User: How does this starting nanobody sit on its target, a Lactococcus lysozyme?

Target sequence: MKVGTKGLNLIKEYEGCRLTAYDIGDGMITIGWGHAESKSSTSLVAGVTTWSQAKADAQLVSDLVSYENAVSGFFTRSFNQSQFDALVSFAYNLGGGVFDKYGWSRTASDSWICSQMILYV

Starting design: QVQLQESGGGSVQAGGSLKLSCAASGRTFRIIQMGWFRQAPGQDREFVATIFSVGIALYADSVKGRFTISRDNAKNTGYLQMNSLKPEDTAVYYCAALRLDKGRGLDRKTYWGQGTQVTVSS

In silico complex, binder last:
């Protein structure tokens, strides 16, 4: 299952887009829609590396594949598009391992999932 | 930081309608998600509905088709339209809002209102 337009826009709202690489002191270099690479292994250079808007948009779609897979691979139940978009956005914000880290059920109910996304575990 | 004020609660007959409002004030930038929970006497608080800033709305099964959540991002206000009310909907309704700060290890912060009573008579 793939993130729809509303889910993509939700993730974009979390991150904002910067076309020049930057460093917020978290051990990563960030560019585009929140794309981050470890300082220890990246060729990105804060203040120097620039992307076009088209590159930033393409990178976000590419980056989302692993988070889409994290949601689809963890849960053994199905979701509608709105639920999937919300879950991928949640995983993008908190990391692809979030469901395992906080001990979620692979068959968690709609109400439980919705509660967890707003209450913060 | 963020203060939430619910309004629009009250008493109605079964089959009636109410519209709840939740006005956010203070540091309201990046309220990415708003929601409603409810708690009846002697019961645990339960999820009712949530809406994201982009308009994605999700509902508890018990209210689907009867309740509609919405938000006005410019006013930082969420709404819950409650139709076809049943006595089982009687509870204190709490608004919640999730605010995000920037960064990849974000501290998510959830804020709560004081609650508004909804009473549905048979």
């Amino acid at each position: 299952m793939k993130v729809g337009t509303k889910g993509l826009n939700l993730i974009k709202e979390y991150e904002g887009c910067r076309l020049t690489a930057y460093d917020i002191g978290d051990g990563m270099i960030t560019i585009g829609w929140g794309h981050a690479e470890s300082k220890s292994s990246t060729s990105l250079v804060a203040g120097v590396t620039t992307w076009s808007q088209a590159k930033a948009d393409a990178q976000l779609v590419s980056d989302l594949v692993s988070y889409e897979n994290a949601v689809s691979g963890f849960f053994t139940r199905s979701f509608n598009q709105s639920q999937f978009d919300a879950l991928v956005s949640f995983a993008y914000n908190l990391g692809g391992g979030v469901f395992d880290k906080y001990g979620w059920s692979r068959t968690a109910s709609d109400s439980w999932i919705c509660s967890q996304m707003i209450l913060y575990v | 930081q963020v203060q939430l004020q619910e309004s629009g609660g009250g008493s109605v007959q079964a089959g009636g309608s109410l519209k709840l409002s939740c006005a956010a004030s203070g540091r309201t930038f990046r309220i990415i998600q708003m929601g409603w929970f409810r708690q009846a006497p002697g019961q645990d608080r339960e999820f009712v509905a949530t809406i994201f800033s982009v308009g994605i709305a999700l509902y508890a099964d018990s209210v689907k088709g009867r309740f509609t959540i919405s938000r006005d991002n410019a006013k930082n206000t969420g709404y819950l339209q409650m139709n076809s009310l049943k006595p089982e909907d009687t509870a204190v309704y709490y608004c919640a809002a999730l605010r995000l700060d920037k960064g990849r290890g974000l501290d998510r912060k959830t804020y709560w209102g004081q609650g508004t009573q909804v009473t549905v008579s048979s």

Expert: All structures and outcomes here are computed predictions, untested by experiment. Numbering runs sequentially along each chain, without an antibody scheme.

The site is mostly helical. The binder's CDR1 and CDR2 cover the target's Leu10, Glu13 and Tyr14, while CDR3 reaches target Asp26, Asn93 and the Met117 and Ile118 backbone. Framework aromatics lie against the target's Ser111 to Leu119 stretch. This design is the first template, the running best against which each trial is compared.

User: What do Q33P in CDR1 and L106K in CDR3 do?

Expert: Predicted binding is reduced. Pro33 touches target Ile118 as Gln33 does, and neither residue at 106 has a steady contact. Binder Leu98 gains target Tyr120, but binder Arg108 loses its hydrogen bond to the target's Met117 backbone, which may contribute.

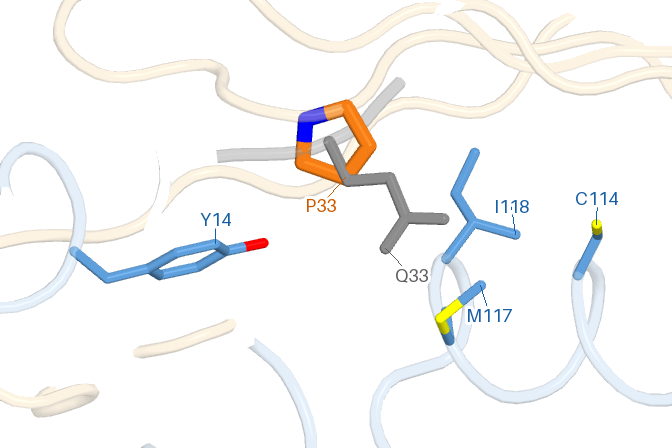
Q33P near target Met117 and Ile118, with the old side chain gray, the new one orange and target residues blue. These views use one predicted model apiece and draw its polar contacts as dashes; the description keeps to bonds found in a majority of the models.

User: And Q33V with R104A in CDR3?

Expert: The modelled interaction gets much weaker. Val33 keeps target Ile118, but alanine cannot reproduce Arg104's salt bridge to target Asp26 or its hydrogen bond to target Thr30. Binder Arg108's backbone bond goes too. Losing these polar links plausibly matters.

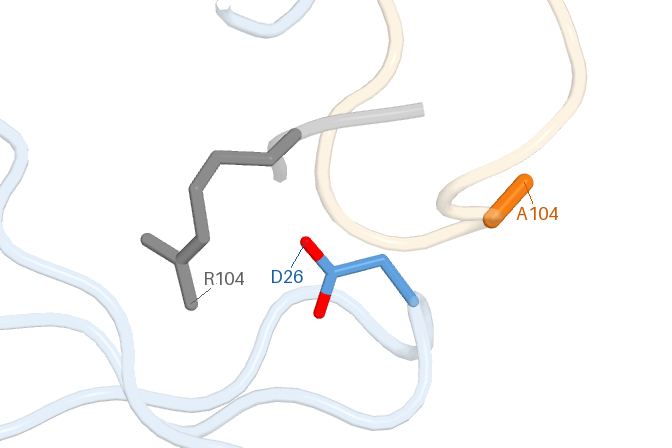
R104A and target Asp26, with the old binder overlaid on the new pose.

User: What about L98Q and R108L, both in CDR3?

Expert: Predicted binding is improved, and the pair enters the template. Leu98 only grazes the target, whereas Gln98's amide hydrogen-bonds to target Tyr14 and the Met117 and Ile118 backbone. Leu108 gives up arginine's bonds to target Asn93 and Met117 and rests against Tyr14. Binder Gln33 also gains a bond to that Met117 backbone. The replacements seem complementary, one polar and one hydrophobic.

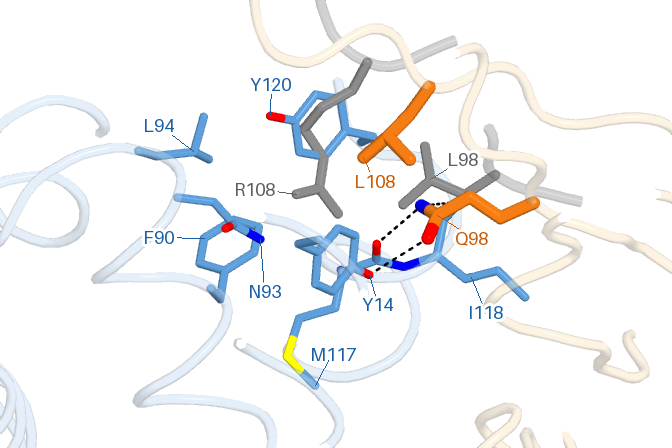
L98Q and R108L among target Tyr14, Asn93, Met117 and Ile118.

User: How do V54N in CDR2 and T110W in CDR3 fare?

Expert: They score far below the template, with no reliable pose. In the template, Val54 nestles against target Lys6, Asn9 and Leu10, and Thr110 bonds to the target's Ile118 backbone. Asparagine may be too polar, or tryptophan too large.

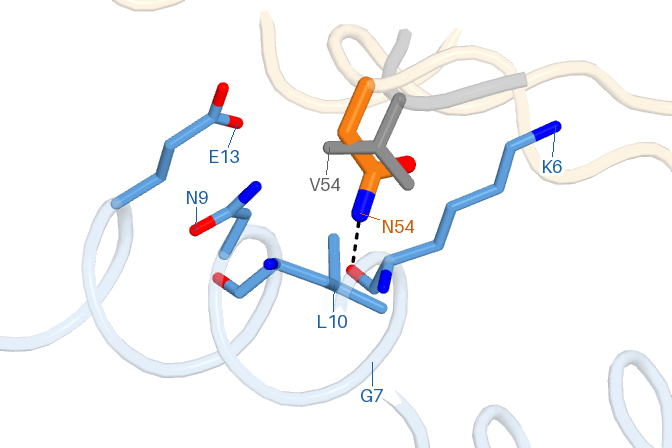
V54N beside target Lys6, Asn9 and Leu10.

User: And I56R in CDR2 with T110M?

Expert: This variant is much less likely to bind, by the model, and its placement is uncertain. Arginine would bring positive charge where Ile56 meets target Lys6 and Ser82, while methionine removes Thr110's hydroxyl and adds length. Either could be responsible.

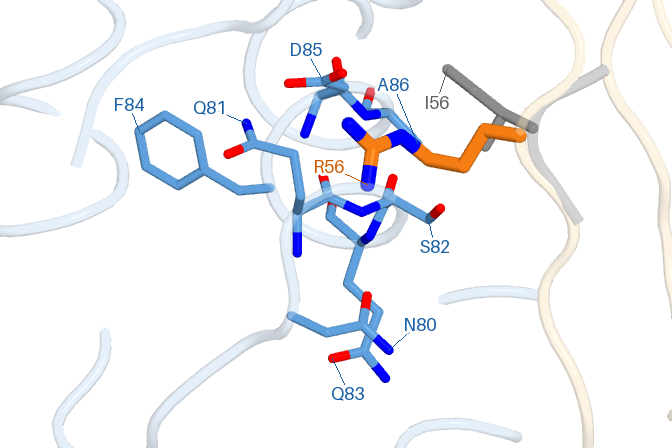
I56R near target Ser82 and Asp85, overlaid on the template's pose.

User: What happens with I32F in CDR1 and G55T in CDR2?

Expert: Predicted binding is about unchanged, so the template stays. The pose shifts: Phe32 loses isoleucine's contacts with target Glu13 and Tyr14, while Thr55 leans on target Lys6, which glycine hardly reaches. Binder Arg30 gains a salt bridge to target Glu13, but binder Ser53 and Gln33 each lose a hydrogen bond. Gains and losses apparently cancel.

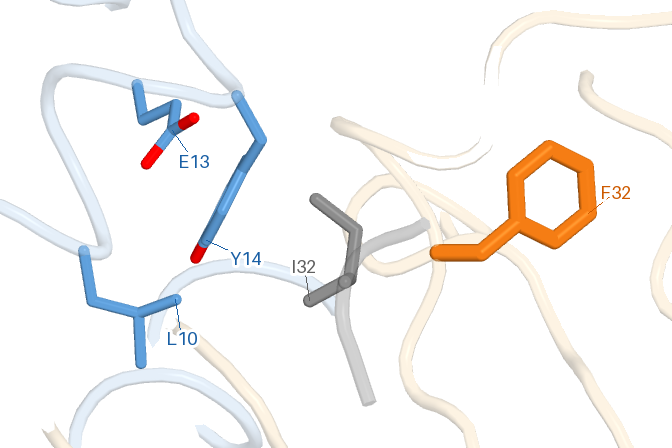
I32F beside target Leu10, Glu13 and Tyr14.

User: What about T50I and G55Y, both in CDR2?

Expert: They are expected to hurt. Ile50 adds packing on target Cys114 and Ile118, and Tyr55 on target Lys6 and Asn9. However, binder Ile32 and Ser53 lose target Glu13, and binder Gln33 loses Ile118. The added bulk may displace more useful contacts.

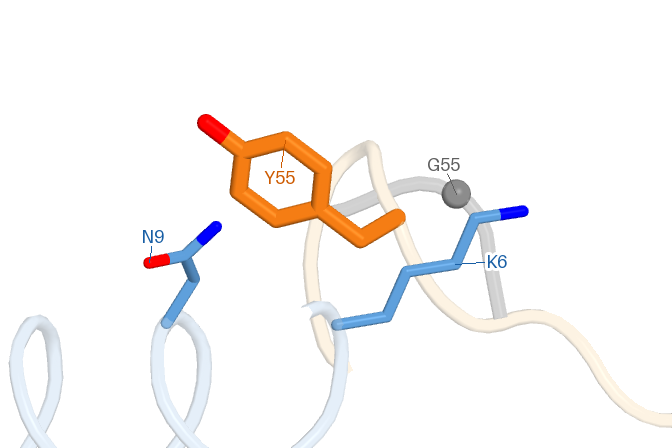
G55Y beside target Lys6 and Asn9.

User: How about L58I in CDR2 with L108M?

Expert: The design scores far below the template and finds no dependable pose. Leu58 normally fits against target Ser82, Gln83 and Cys114, and Leu108 against target Tyr14. Both replacements remain hydrophobic, suggesting that shape matters at one or both sites.

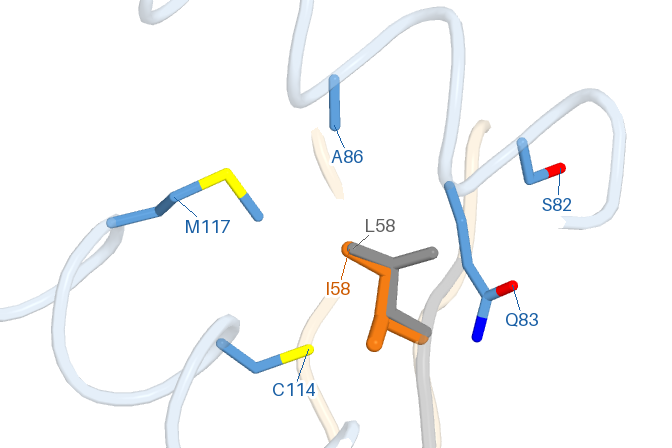
L58I near target Ser82, Gln83 and Cys114, overlaid on the template's pose.

User: And I32R with Q33F?

Expert: Predicted binding is greatly reduced. Arg32 keeps target Tyr14 but loses Glu13, despite their opposite charges. Phe33 touches target Ile118 but cannot make glutamine's bond to the Met117 backbone, and binder Gln98 loses its bond to Tyr14. The polar network seems to suffer.

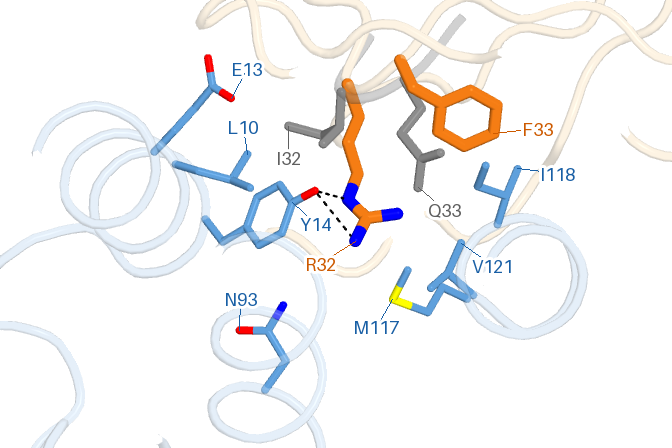
I32R and Q33F near target Glu13, Tyr14, Met117 and Ile118.

User: What do Q33E and L58R give?

Expert: A much weaker modelled interaction, without a trustworthy pose. Glutamate lacks the donor that Gln33 offers the target's Met117 backbone, and arginine puts charge into Leu58's spot beside target Cys114. Burying either charge could be costly.

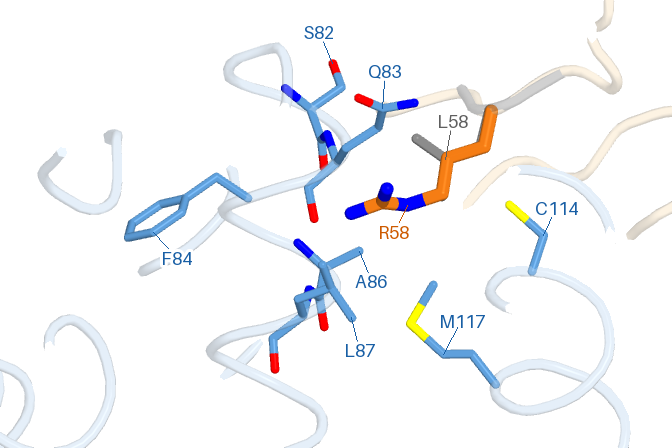
L58R near target Ser82, Gln83 and Cys114, overlaid on the template's pose.

User: What about V54L with I56W?

Expert: They are expected to hurt badly, and no pose is convincing. Both enlarge side chains already touching the target around Lys6, so crowding is a possible cause.

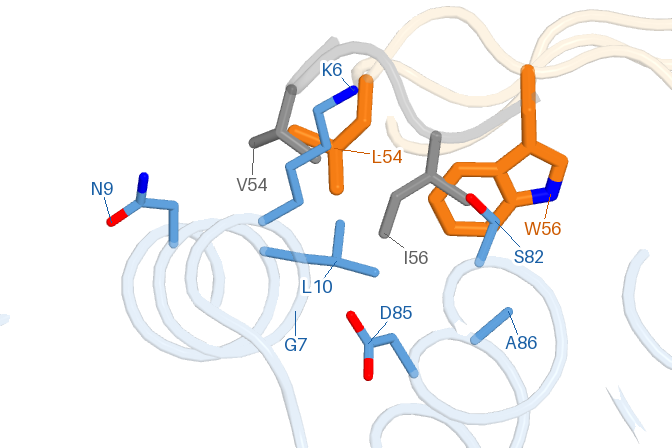
V54L and I56W near target Lys6, Leu10 and Ser82.

User: And T50V with T110F?

Expert: Binding becomes far less likely, by the model, with no settled pose. Thr50 only brushes target Ile118, and valine is similar in size. Suspicion falls more on the large ring replacing Thr110 at the target's Ile118 backbone, though this trial cannot separate them.

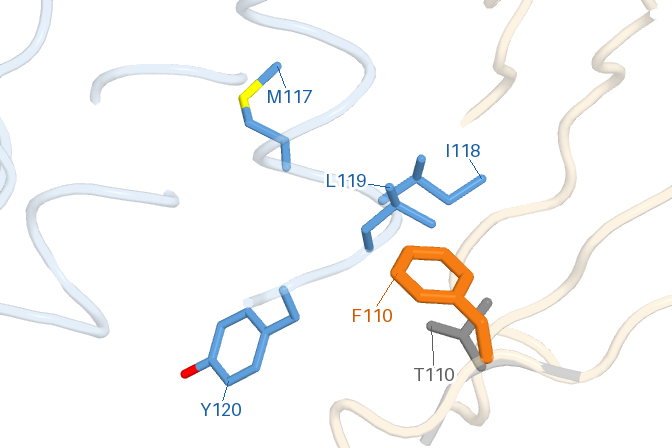
T110F near target Ile118 and Leu119, overlaid on the template's pose.

User: How do I32L and G55L compare?

Expert: They score below the template. Leu32 keeps target Tyr14 but loses Glu13, Leu55 reaches target Lys6 no better than glycine, and binder Val54 slips off that lysine. Packing seems to be lost without compensation.

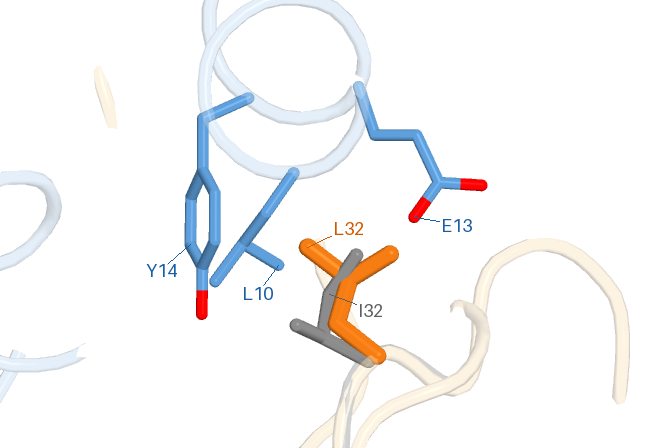
I32L beside target Leu10, Glu13 and Tyr14.

User: What about Q33A with V54T?

Expert: Predicted binding is sharply reduced, leaving the pose unresolved. Alanine removes the amide that bonds to the target's Met117 backbone, and threonine swaps one of Val54's methyls for a hydroxyl near target Leu10. Either loss might explain it.

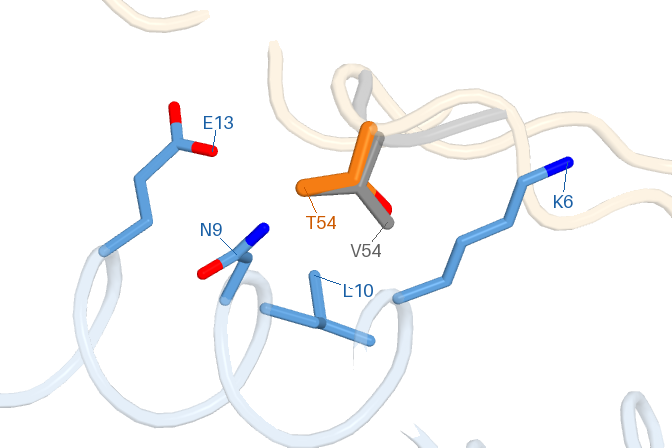
V54T beside target Lys6, Asn9 and Leu10.

User: And G55E with I56T?

Expert: The modelled interaction weakens greatly, and no reliable pose emerges. Glutamate could in principle pair with target Lys6, but it restricts the loop more than glycine does. Threonine also offers less hydrophobic surface than Ile56 against target Lys6 and Ser82.

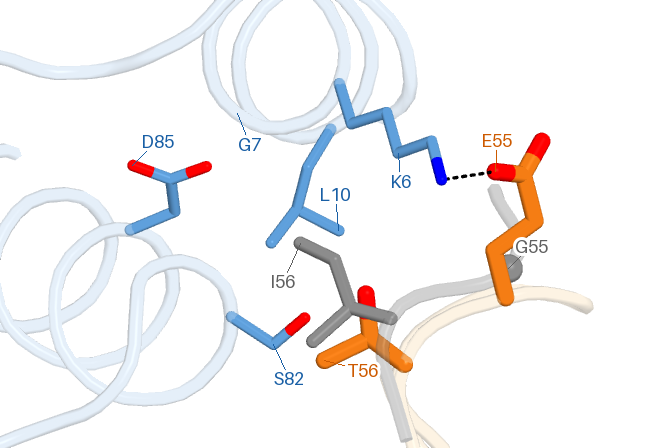
G55E and I56T near target Lys6, Ser82 and Asp85.

User: What do L106R and T110V do?

Expert: They are expected to help, and both join the template. Leu106, by now lying against target Tyr14 and Asn93, becomes an arginine that forms a salt bridge with target Glu15. Val110 trades threonine's backbone bond for packing on target Leu119. That bond thus looks dispensable, and size may better explain the results with tryptophan, methionine and phenylalanine there.

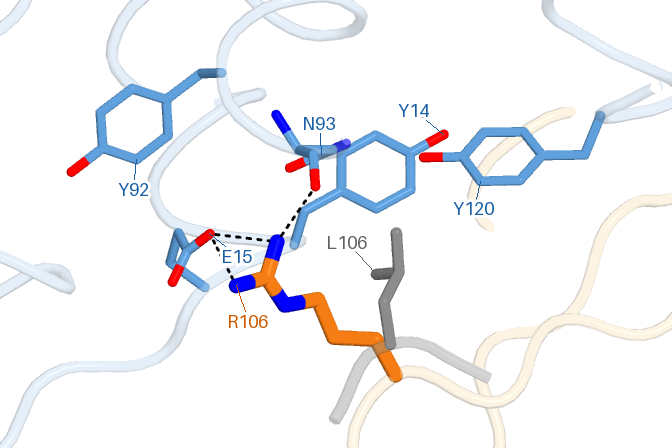
L106R near target Tyr14, Glu15 and Asn93.

User: How about F52Y in CDR2 and G103S in CDR3?

Expert: This pair scores above the template and is carried forward. Tyr52 covers target Leu10 and Ala86 just as phenylalanine does, and position 103 has no steady contact before or after. Binder Leu108 moves from target Tyr120 to Val121. These contacts do not clearly explain the gain.

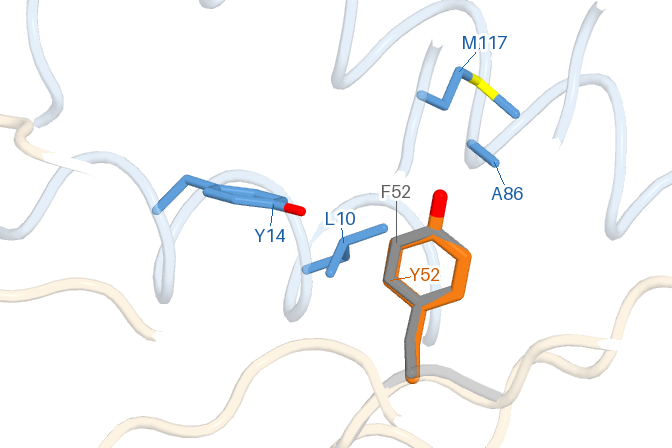
F52Y among target Leu10, Tyr14, Ala86 and Met117.

User: And G35D in CDR1 with A57S in CDR2?

Expert: Predicted binding is strongly reduced. Before and after, position 35 only skims target Ile118, and 57 target Ser82. Despite some new packing elsewhere, binder Gln33 loses its contacts with target Tyr14, Met117 and Ile118. A carboxylate near hydrophobic Ile118 may be disturbing that network.

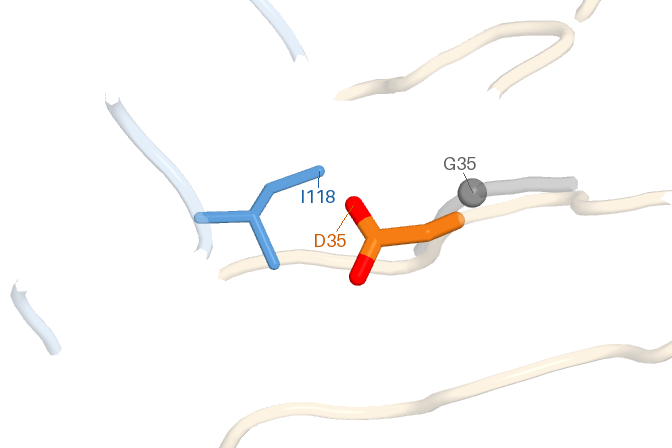
G35D beside target Ile118.

User: Which design is best overall?

Expert: The one carrying F52Y, L98Q, G103S, L106R, L108 in place of Arg108 (R108L) and T110V. It scores far above the start, with a confidently predicted interface.

Final design: QVQLQESGGGSVQAGGSLKLSCAASGRTFRIIQMGWFRQAPGQDREFVATIYSVGIALYADSVKGRFTISRDNAKNTGYLQMNSLKPEDTAVYYCAAQRLDKSRGRDLKVYWGQGTQVTVSS

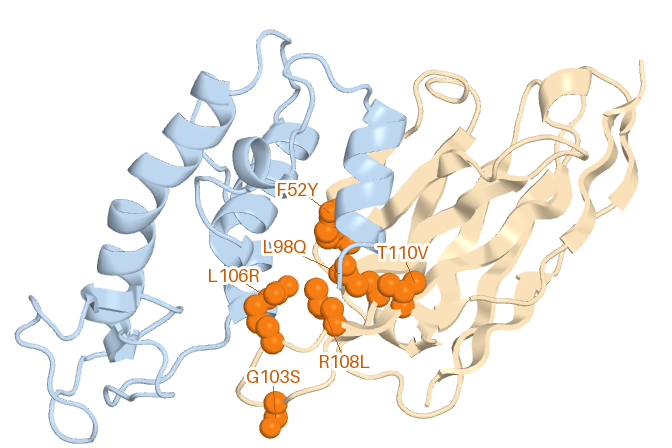
The final complex, with the target pale blue, the binder pale orange and side chains that differ from the start as orange spheres.

User: What does this target want from a binder?

Expert: The predictions favor a polar center surrounded by closely fitted hydrophobic side chains, though paired replacements leave individual credit uncertain. Binder Gln33 and Gln98 supply neutral amides for target Tyr14 and the backbone at Met117 and Ile118, while binder Ser53 bonds to target Glu13.

Around them, binder Ile32, Leu100 and Leu108 enclose target Tyr14. An aromatic at binder 52, with Val54, Ile56 and Leu58, covers the target's Lys6 to Leu10 and Ser82 to Ala86 surfaces. Binder Phe37, Phe47, Trp112 and a compact Val110 line the helix ending at target Leu119. Charge suits the edges: binder Lys64 pairs with target Asp110, and binder Arg106 reaches target Glu15 or, in the final model, Asn93.

The predictions argue against replacing binder Gln33, enlarging position 110, putting bulky residues at 55, introducing charge at 35, or altering the shape or polarity of 54, 56 and 58.